A nanobody against a MerR family transcriptional regulator

The binder covers a largely helical surface of a MerR family transcriptional regulator from Pseudomonadota, where nonpolar side chains lie among charged ones, next to a loop near the N-terminus. The starting nanobody meets it mainly through its CDR3 loop. All structures and effects on binding described here come from computation, not from experiment.

Target sequence: MRVELTEVLWFDERHELSLRELAERSGLTETELHELVDSGVIAPVDPDRAPRHFRAECIVTAKTACRLRDDFELDAHGLTVALTLIDRVRDLEEQLRDLRAKLPRQVR

Starting nanobody: QVQLVESGGGLVQAGGSLRLSCAASGRTSDIHYTGWFRQAPGKEREIVGAINLESDKTYYADSVRGRVTISRDYAQNTVYLQMNSLKPEDTAVYYCAATTFDDDEIAFFKGAYLYWGQGTQVTVSS

Structure prediction before any mutation:
């Protein structure tokens, strides 16, 4: 852990969150998180290691799930579908942006 | 829907400076952070810095600390990235992005950003 002396946010890529910490930081229950993990929407750092731990980046997915649950009243199955599709859309959009950035004279 | 348009990229000699602009339009009232990211050839897109649009507090990656400044013009809905003391390793496509999340801790993750510009090339020659 590093004490920040500038306005740069703390980031320790080696820092991992327990399932309980991820639930507390996202607003999901541990039960809801378990379901997302079992479905593969949220993946632990090492699936063979117990207790399961998660990268801090998983907070983004978990907060998105919390927002979807609250805004659309989705159950666990609905959250799984929505998060899978959102992740796929975001991935495809990133690939498209990467390809467009490599086209130096693209004009419409 | 929010649209972001970057401008100000170009070719510059090492040691030089550039200012990039990110003009936002559309439903901008829900945006809490504007972030600057960059992607060098063959590398992952990485954060450069971000600004909290409510507090104007700025955040920077270690790789650029001391060499960049993010500022904004609230009246024009524009965020700037001032880059100084440019090095060849700063050569990349620079993107601005916006997120509706209001948490400082996730403003550094590219996955939190819903809206993205098309990118502007910055090339730093020796």
């Amino acid at each position: 852990m590093r004490v920040e002396l500038t306005e740069v946010l703390w980031f320790d890529e080696r820092h991992e969150l327990s399932l309980r910490e991820l639930a507390e930081r996202s607003g999901l229950t541990e039960t809801e998180l378990h379901e997302l993990v079992d479905s593969g929407v949220i993946a632990p750092v090492d699936p063979d290691r117990a207790p399961r731990h998660f990268r801090a980046e998983c907070i983004v997915t978990a907060k998105t799930a919390c927002r979807l649950r609250d805004d659309f009243e989705l159950d666990a199955h609905g959250l799984t579908v929505a998060l899978t599709l959102i992740d796929r859309v975001r991935d495809l959009e990133e690939q498209l942006r990467d390809l467009r950035a490599k086209l130096p004279r693209q004009v419409r | 829907q929010v649209q972001l348009v970057e401008s100000g990229g170009g070719l510059v000699q090492a040691g030089g400076s550039l200012r990039l602009s990110c003009a936002a339009s559309g439903r901008t009232s829900d945006i809490h952070y504007t972030g600057w990211f960059r992607q060098a050839p063959g590398k992952e897109r990485e954060i450069v810095g971000a600004i909290n649009l409510e507090s104007d507090k700025t955040y920077y990656a270690d790789s650029v600390r001391g060499r960049v400044t993010i500022s904004r013009d609230y009246a024009q809905n524009t965020v700037y990235l001032q880059m100084n003391s440019l090095k060849p390793e700063d050569t990349a496509v620079y993107y601005c992005a916006a997120t509706t999340f209001d948490d400082d801790e996730i403003a550094f993750f590219k996955g939190a950003y819903l809206y993205w510009g098309q990118g502007t090339q910055v090339t730093v020659s020796s």

Residues are numbered sequentially along each chain, not by an antibody scheme. Replacements are always in the binder, in CDR3 unless noted. Each mutant is compared with the parent sequence, meaning the best design so far.

Q: What does Tyr59→Arg + Thr100→Ile + Asp103→Tyr do to the starting design?

A: It is predicted to bind far worse, and no reliable pose emerges. In the parent, Thr100 hydrogen-bonds to target Arg67 and Asp103 forms a salt bridge with target Lys63, while Tyr59 in CDR2 has no steady partner. Removing both polar links is a plausible cause, though the replacements cannot be judged separately.

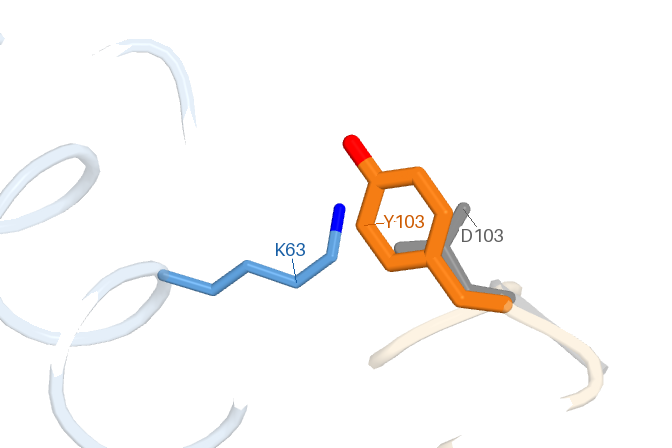
Asp103→Tyr beside target Lys63, with the mutant laid onto the parent's pose (old side chain gray, new one orange, target residues blue). The close-ups each come from a single predicted structure, whose polar contacts are dashed; the text counts only contacts that most of the models share.

Q: How does Thr58→Ile + Lys110→Ile + Ala112→Leu fare?

A: The modelled interaction gets weaker, and the binder's placement becomes uncertain. Thr58 in CDR2 only grazes target Glu7, but isoleucine cannot keep Lys110's salt bridge to target Glu94, and leucine may be too large where Ala112 rests against target Val60.

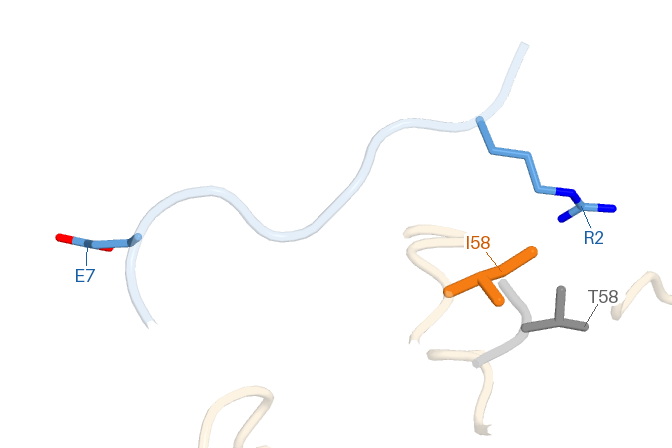
Thr58→Ile near target Arg2 and Glu7.

Q: What follows from Phe101→Tyr + Gly111→Tyr?

A: This mutant is predicted to bind worse and has no dependable pose. Phe101 lies against target Lys63 and Arg67, and Gly111 brushes target Val60 and Arg90. Either the added hydroxyl or the new ring might fit poorly.

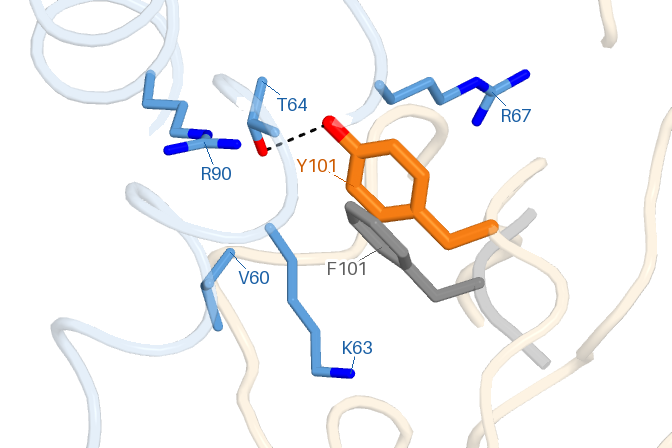
Phe101→Tyr among target Val60, Lys63, Thr64, Arg67 and Arg90.

Q: What is the effect of Lys57→Arg + Phe109→His?

A: Predicted binding is far worse, with no settled pose. Lys57 in CDR2 hardly reaches target Glu7, whereas Phe109 sits against target Phe11, Ala56, Glu57 and Val60. Polar histidine in that largely nonpolar site is the likelier cause.

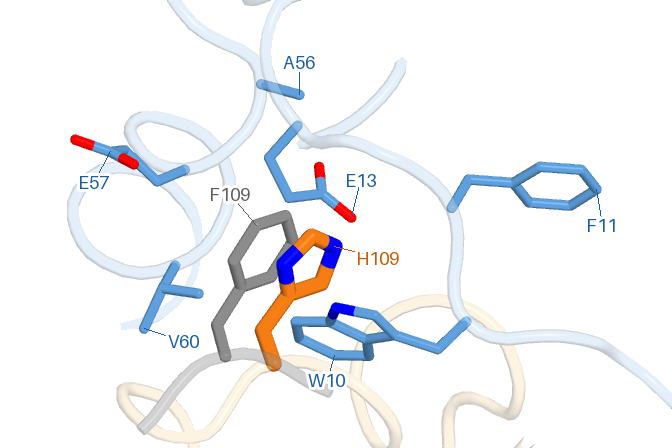
Phe109→His with target Phe11, Ala56, Glu57 and Val60.

Q: How does Ile106→Phe + Lys110→Met compare?

A: The modelled interaction gets much weaker, and the complex cannot be placed with confidence. Ile106 nestles against target Ile59, Val60 and Lys63, where a rigid ring may not fit. Methionine also gives up the charge that pairs Lys110 with target Glu94.

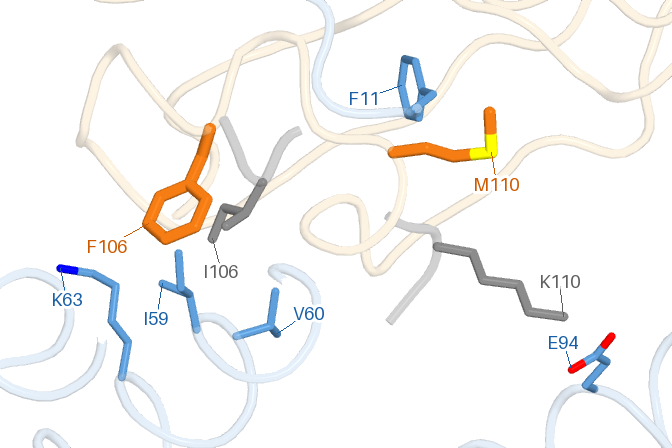
Ile106→Phe + Lys110→Met with target Ile59, Val60, Lys63 and Glu94.

Q: What happens with Asp104→Glu + Phe108→Met + Phe109→Leu?

A: It is predicted to bind better, and becomes the parent sequence. Positions 104 and 108 had no steady partners; now Glu104 touches target Leu9 and Met108 target Trp10. In a shifted pose, Leu109 keeps target Ala56 and Glu57 but trades Phe11 and Val60 for Asp12 and Glu13. Binder Glu105 gains a backbone-to-backbone hydrogen bond with target Phe11, while binder Ala112 draws away from target Val60. Closer engagement of the target's loop probably explains the gain, which belongs to the set as a whole.

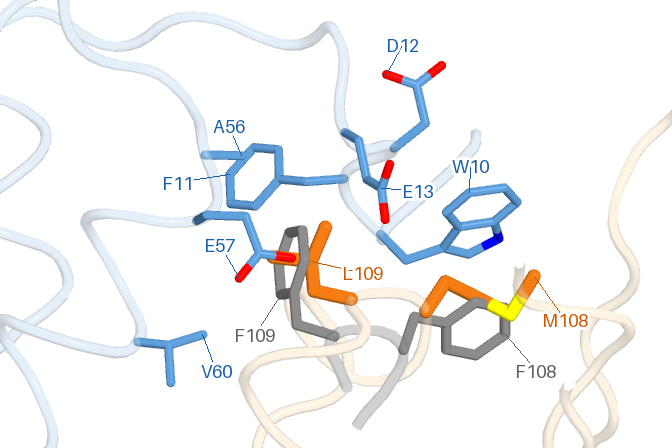
Phe108→Met + Phe109→Leu with target Trp10, Phe11, Asp12, Glu13, Ala56 and Glu57.

Q: What does Gly111→Asp + Leu114→Tyr do?

A: Predicted binding is essentially unchanged, so the parent sequence stays. Asp111 exchanges glycine's backbone hydrogen bond to target Glu57 for contact with target Val60, and binder Leu109 loses touch with target Glu13. Tyr114, like leucine, only skims target Arg90. Small gains and losses may cancel.

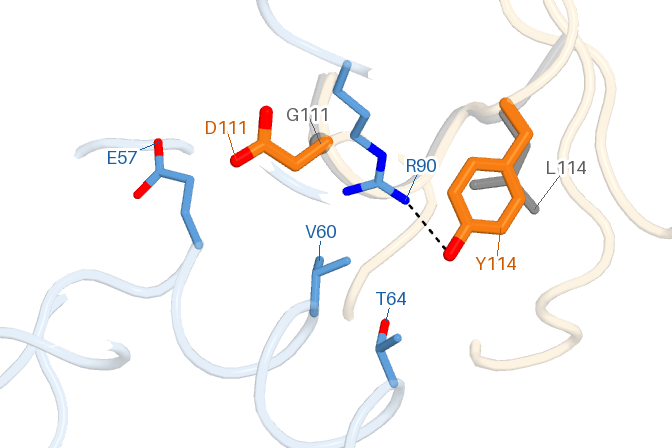
Gly111→Asp + Leu114→Tyr near target Glu57, Val60 and Arg90.

Q: What comes of Phe101→Glu?

A: The mutant is predicted to bind far worse. Glutamate forms salt bridges with target Lys63 and Arg67, where the ring used to lie, but the pose shifts. Binder Thr100 loses its hydrogen bonds to target Arg67, and binder Tyr59 its contact with target Trp10. Exposed charge pairs apparently cannot replace a ring covering the hydrocarbon stems of these basic side chains.

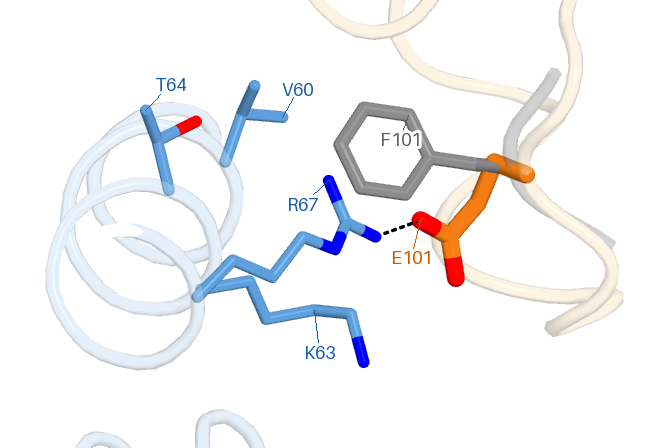
Phe101→Glu with target Lys63 and Arg67.

Q: How does Leu109→Arg fare?

A: The modelled interaction gets much weaker. Arginine bridges to target Glu57 and reaches Val60, but leaves Asp12 and Glu13. The backbone hydrogen bonds from binder Glu105 to target Phe11 and from binder Thr100 to target Arg67 disappear. Together with the histidine mutant, this suggests that the site prefers a nonpolar side chain despite the acids around it.

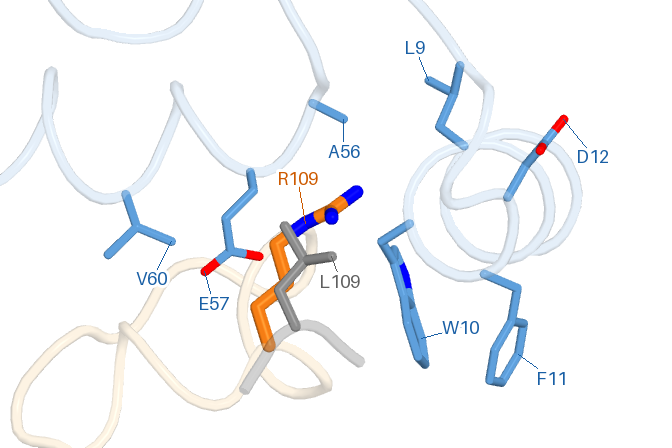
Leu109→Arg with target Asp12, Ala56, Glu57 and Val60.

Q: What is the result of Phe101→Leu + Asp103→Ser + Leu114→Met?

A: It is predicted to bind worse. Leu101 touches target Val60 instead of Lys63 and Arg67, Ser103 lacks the salt bridge to target Lys63, and Met114 remains peripheral. Binder Ile106 also leaves target Lys63, and binder Thr100 loses its backbone bond to target Arg67. A looser hold on these two basic residues is the likely reason.

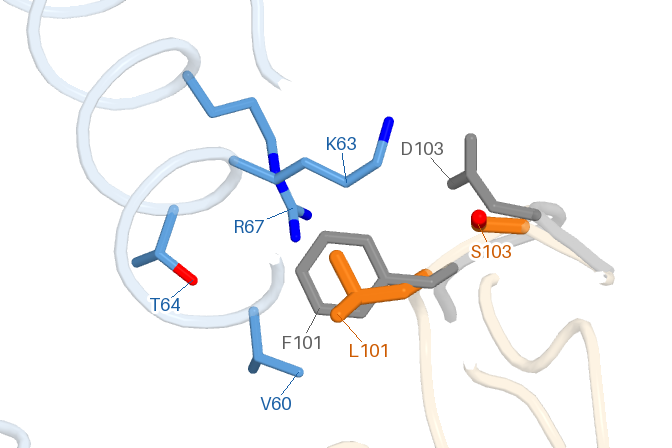
Phe101→Leu + Asp103→Ser with target Val60, Lys63 and Arg67.

Q: What does Thr100→Pro do?

A: The modelled interaction weakens. Threonine makes backbone and side-chain hydrogen bonds to target Arg67, while proline, which has no hydroxyl and constrains the backbone, makes no lasting contact. The pose moves, costing binder Phe101 its contact with target Arg67 and binder Glu105 its backbone bond to target Phe11. A new salt bridge from binder Asp102 to target Lys63 does not appear to compensate.

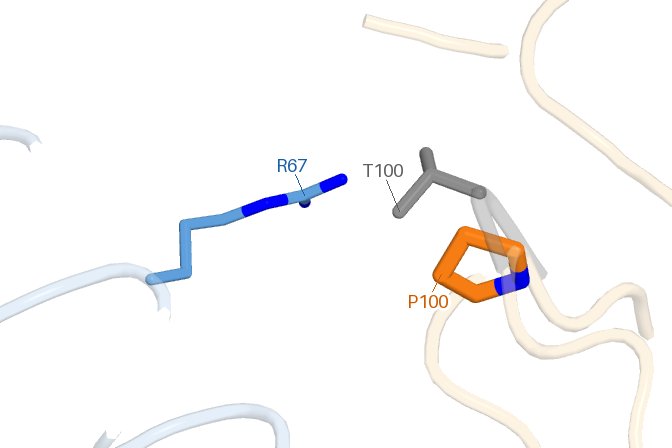
Thr100→Pro beside target Arg67.

Q: What follows from Glu105→Asp?

A: The modelled interaction gets stronger, and this replacement is carried forward. Aspartate keeps glutamate's contacts with target Phe11, including the backbone bond, and its salt bridges to target Arg25 and Lys63. Elsewhere, binder Asp62 pairs with target Arg14, and binder Leu109 trades target Glu13 for Val60. The shorter acid may hold the same partners with less flexibility, but the contacts do not clearly explain the gain.

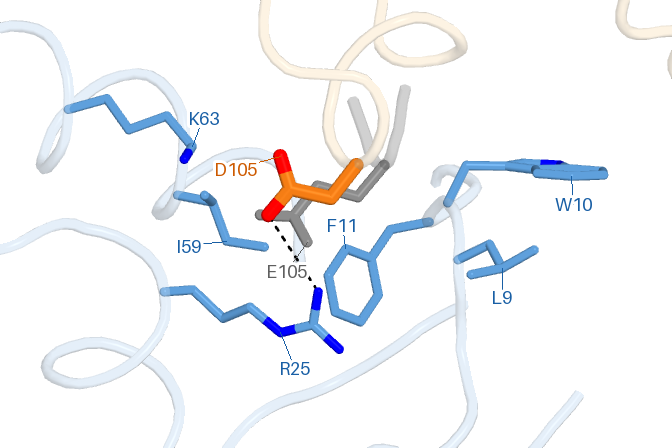
Glu105→Asp with target Phe11, Arg25 and Lys63.

Q: How does Tyr59→Val + Asp105→Glu + Gly111→Gln compare?

A: It is predicted to bind far worse. Val59 loses tyrosine's contact with target Trp10. Glu105 keeps the bridge to target Arg25, but neither the bridge to Lys63 nor the backbone bond to Phe11. Gln111 leans on target Glu57 and Val60, giving up backbone bonds to Glu57 and Arg90. The pose shifts, and binder Asp103 also parts from target Lys63. Undoing the previous gain probably accounts for only part of the drop.

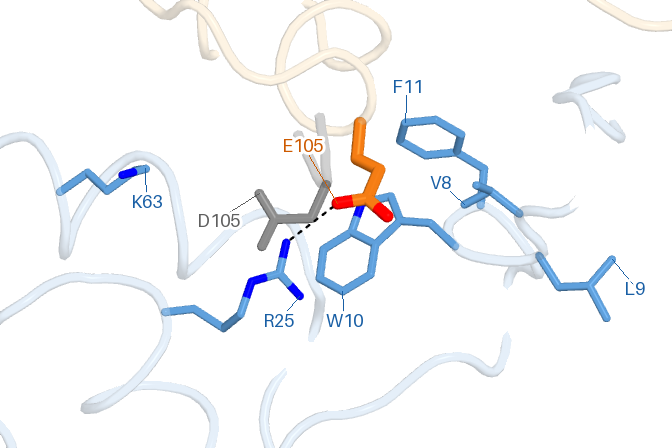
Asp105→Glu with target Trp10, Phe11, Arg25 and Lys63.

Q: What is the effect of Ala112→Asp?

A: Predicted binding is far worse, and no trustworthy pose remains. Alanine makes only slight contact with target Val60, so lost packing hardly explains this. More likely, a larger, charged group is poorly accommodated beside that nonpolar residue and near the target's acidic Glu57.

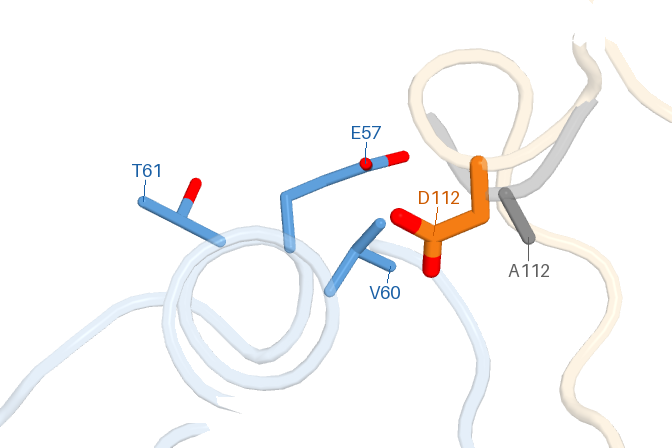
Ala112→Asp near target Glu57, Val60 and Thr61, with the mutant laid onto the parent's pose.

Q: What happens with Thr100→Asn + Gly111→Lys?

A: This mutant is predicted to bind better and takes over as the parent sequence. Asn100 preserves threonine's hydrogen bonding to target Arg67. Lys111 keeps glycine's backbone bond to target Arg90, though not the one to Glu57. Its side chain runs along target Glu57, Val60 and Arg90, hydrogen-bonds to Thr61 and forms a salt bridge with Asp87. Among smaller changes, binder Phe101 gains target Val60, and binder Asp62 loses target Arg14. Lysine's reach seems the likelier source of the gain, but neither replacement is tested alone.

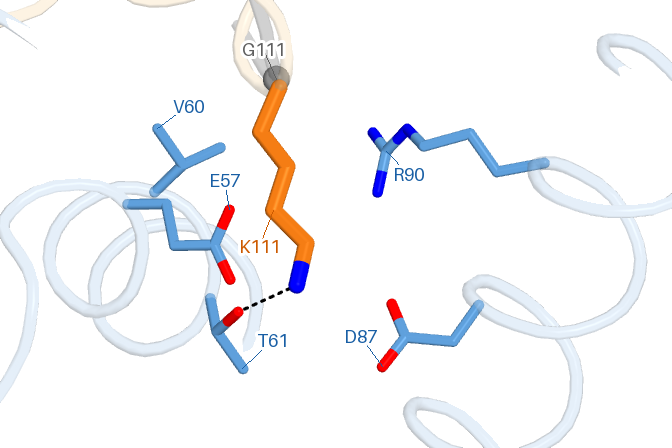
Gly111→Lys with target Glu57, Val60, Thr61, Asp87 and Arg90.

Q: What does Ala112→Asn + Leu114→Val do?

A: The modelled interaction gets much weaker, leaving the pose unresolved. The original residues only graze the target, Ala112 at Val60 and Leu114 at Arg90. Because the mutants with leucine or aspartate at 112 also lack a reliable pose, crowding there is a reasonable inference, although valine may contribute.

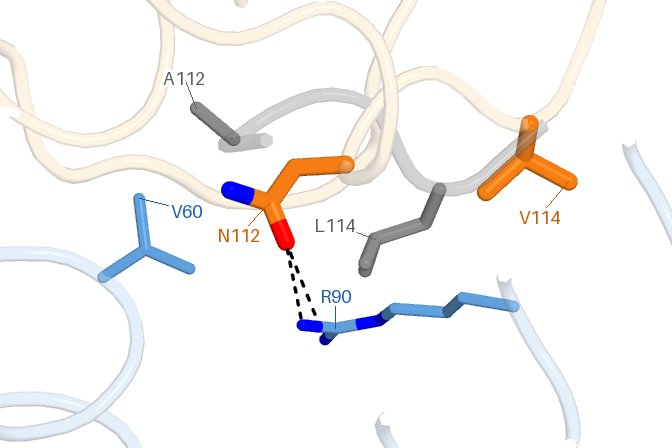
Ala112→Asn + Leu114→Val near target Val60 and Arg90.

The best design overall carries Thr100→Asn + Asp104→Glu + Glu105→Asp + Phe108→Met + Phe109→Leu + Gly111→Lys. It is predicted to bind far better than the starting nanobody, with a confidently modelled interface.

Final sequence: QVQLVESGGGLVQAGGSLRLSCAASGRTSDIHYTGWFRQAPGKEREIVGAINLESDKTYYADSVRGRVTISRDYAQNTVYLQMNSLKPEDTAVYYCAATNFDDEDIAMLKKAYLYWGQGTQVTVSS

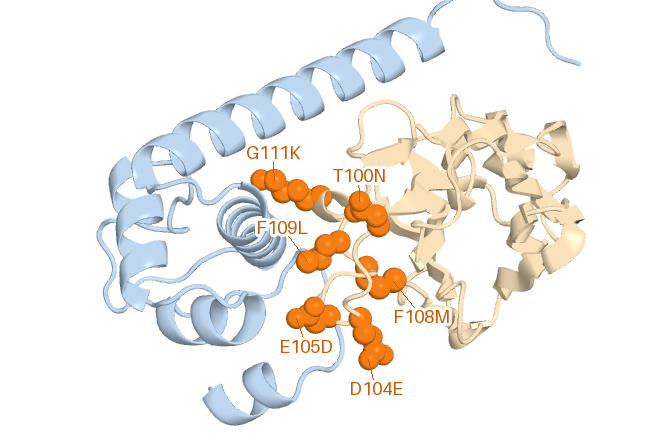
The whole final complex, with the target pale blue, the binder pale orange and the side chains that differ from the start as orange spheres.

The predictions favor a CDR3 that covers the target's nonpolar patch around Val60 and pairs with the charges at its rim. Toward target Lys63, Arg67 and Arg25, they favor a small hydrogen-bonding residue at binder position 100, phenylalanine at 101 and aspartates at 103 and 105, with 105 also bonding to the backbone of target Phe11. Nonpolar Ile106 and Leu109 cover the patch, while binder Met108 and Tyr59 meet target Trp10. Lysines at 110 and 111 reach target Glu94 and Asp87, and framework Arg45 and Trp116 contact target Asp98 and Arg97, respectively. Several of these preferences rest only on combined replacements, and the framework contacts are untested.

The predictions disfavor proline at binder position 100, glutamate at 101, arginine at 109 and the larger side chains tried in place of Ala112. Against this target, a new salt bridge is not expected to help if it costs nonpolar packing or backbone hydrogen bonds.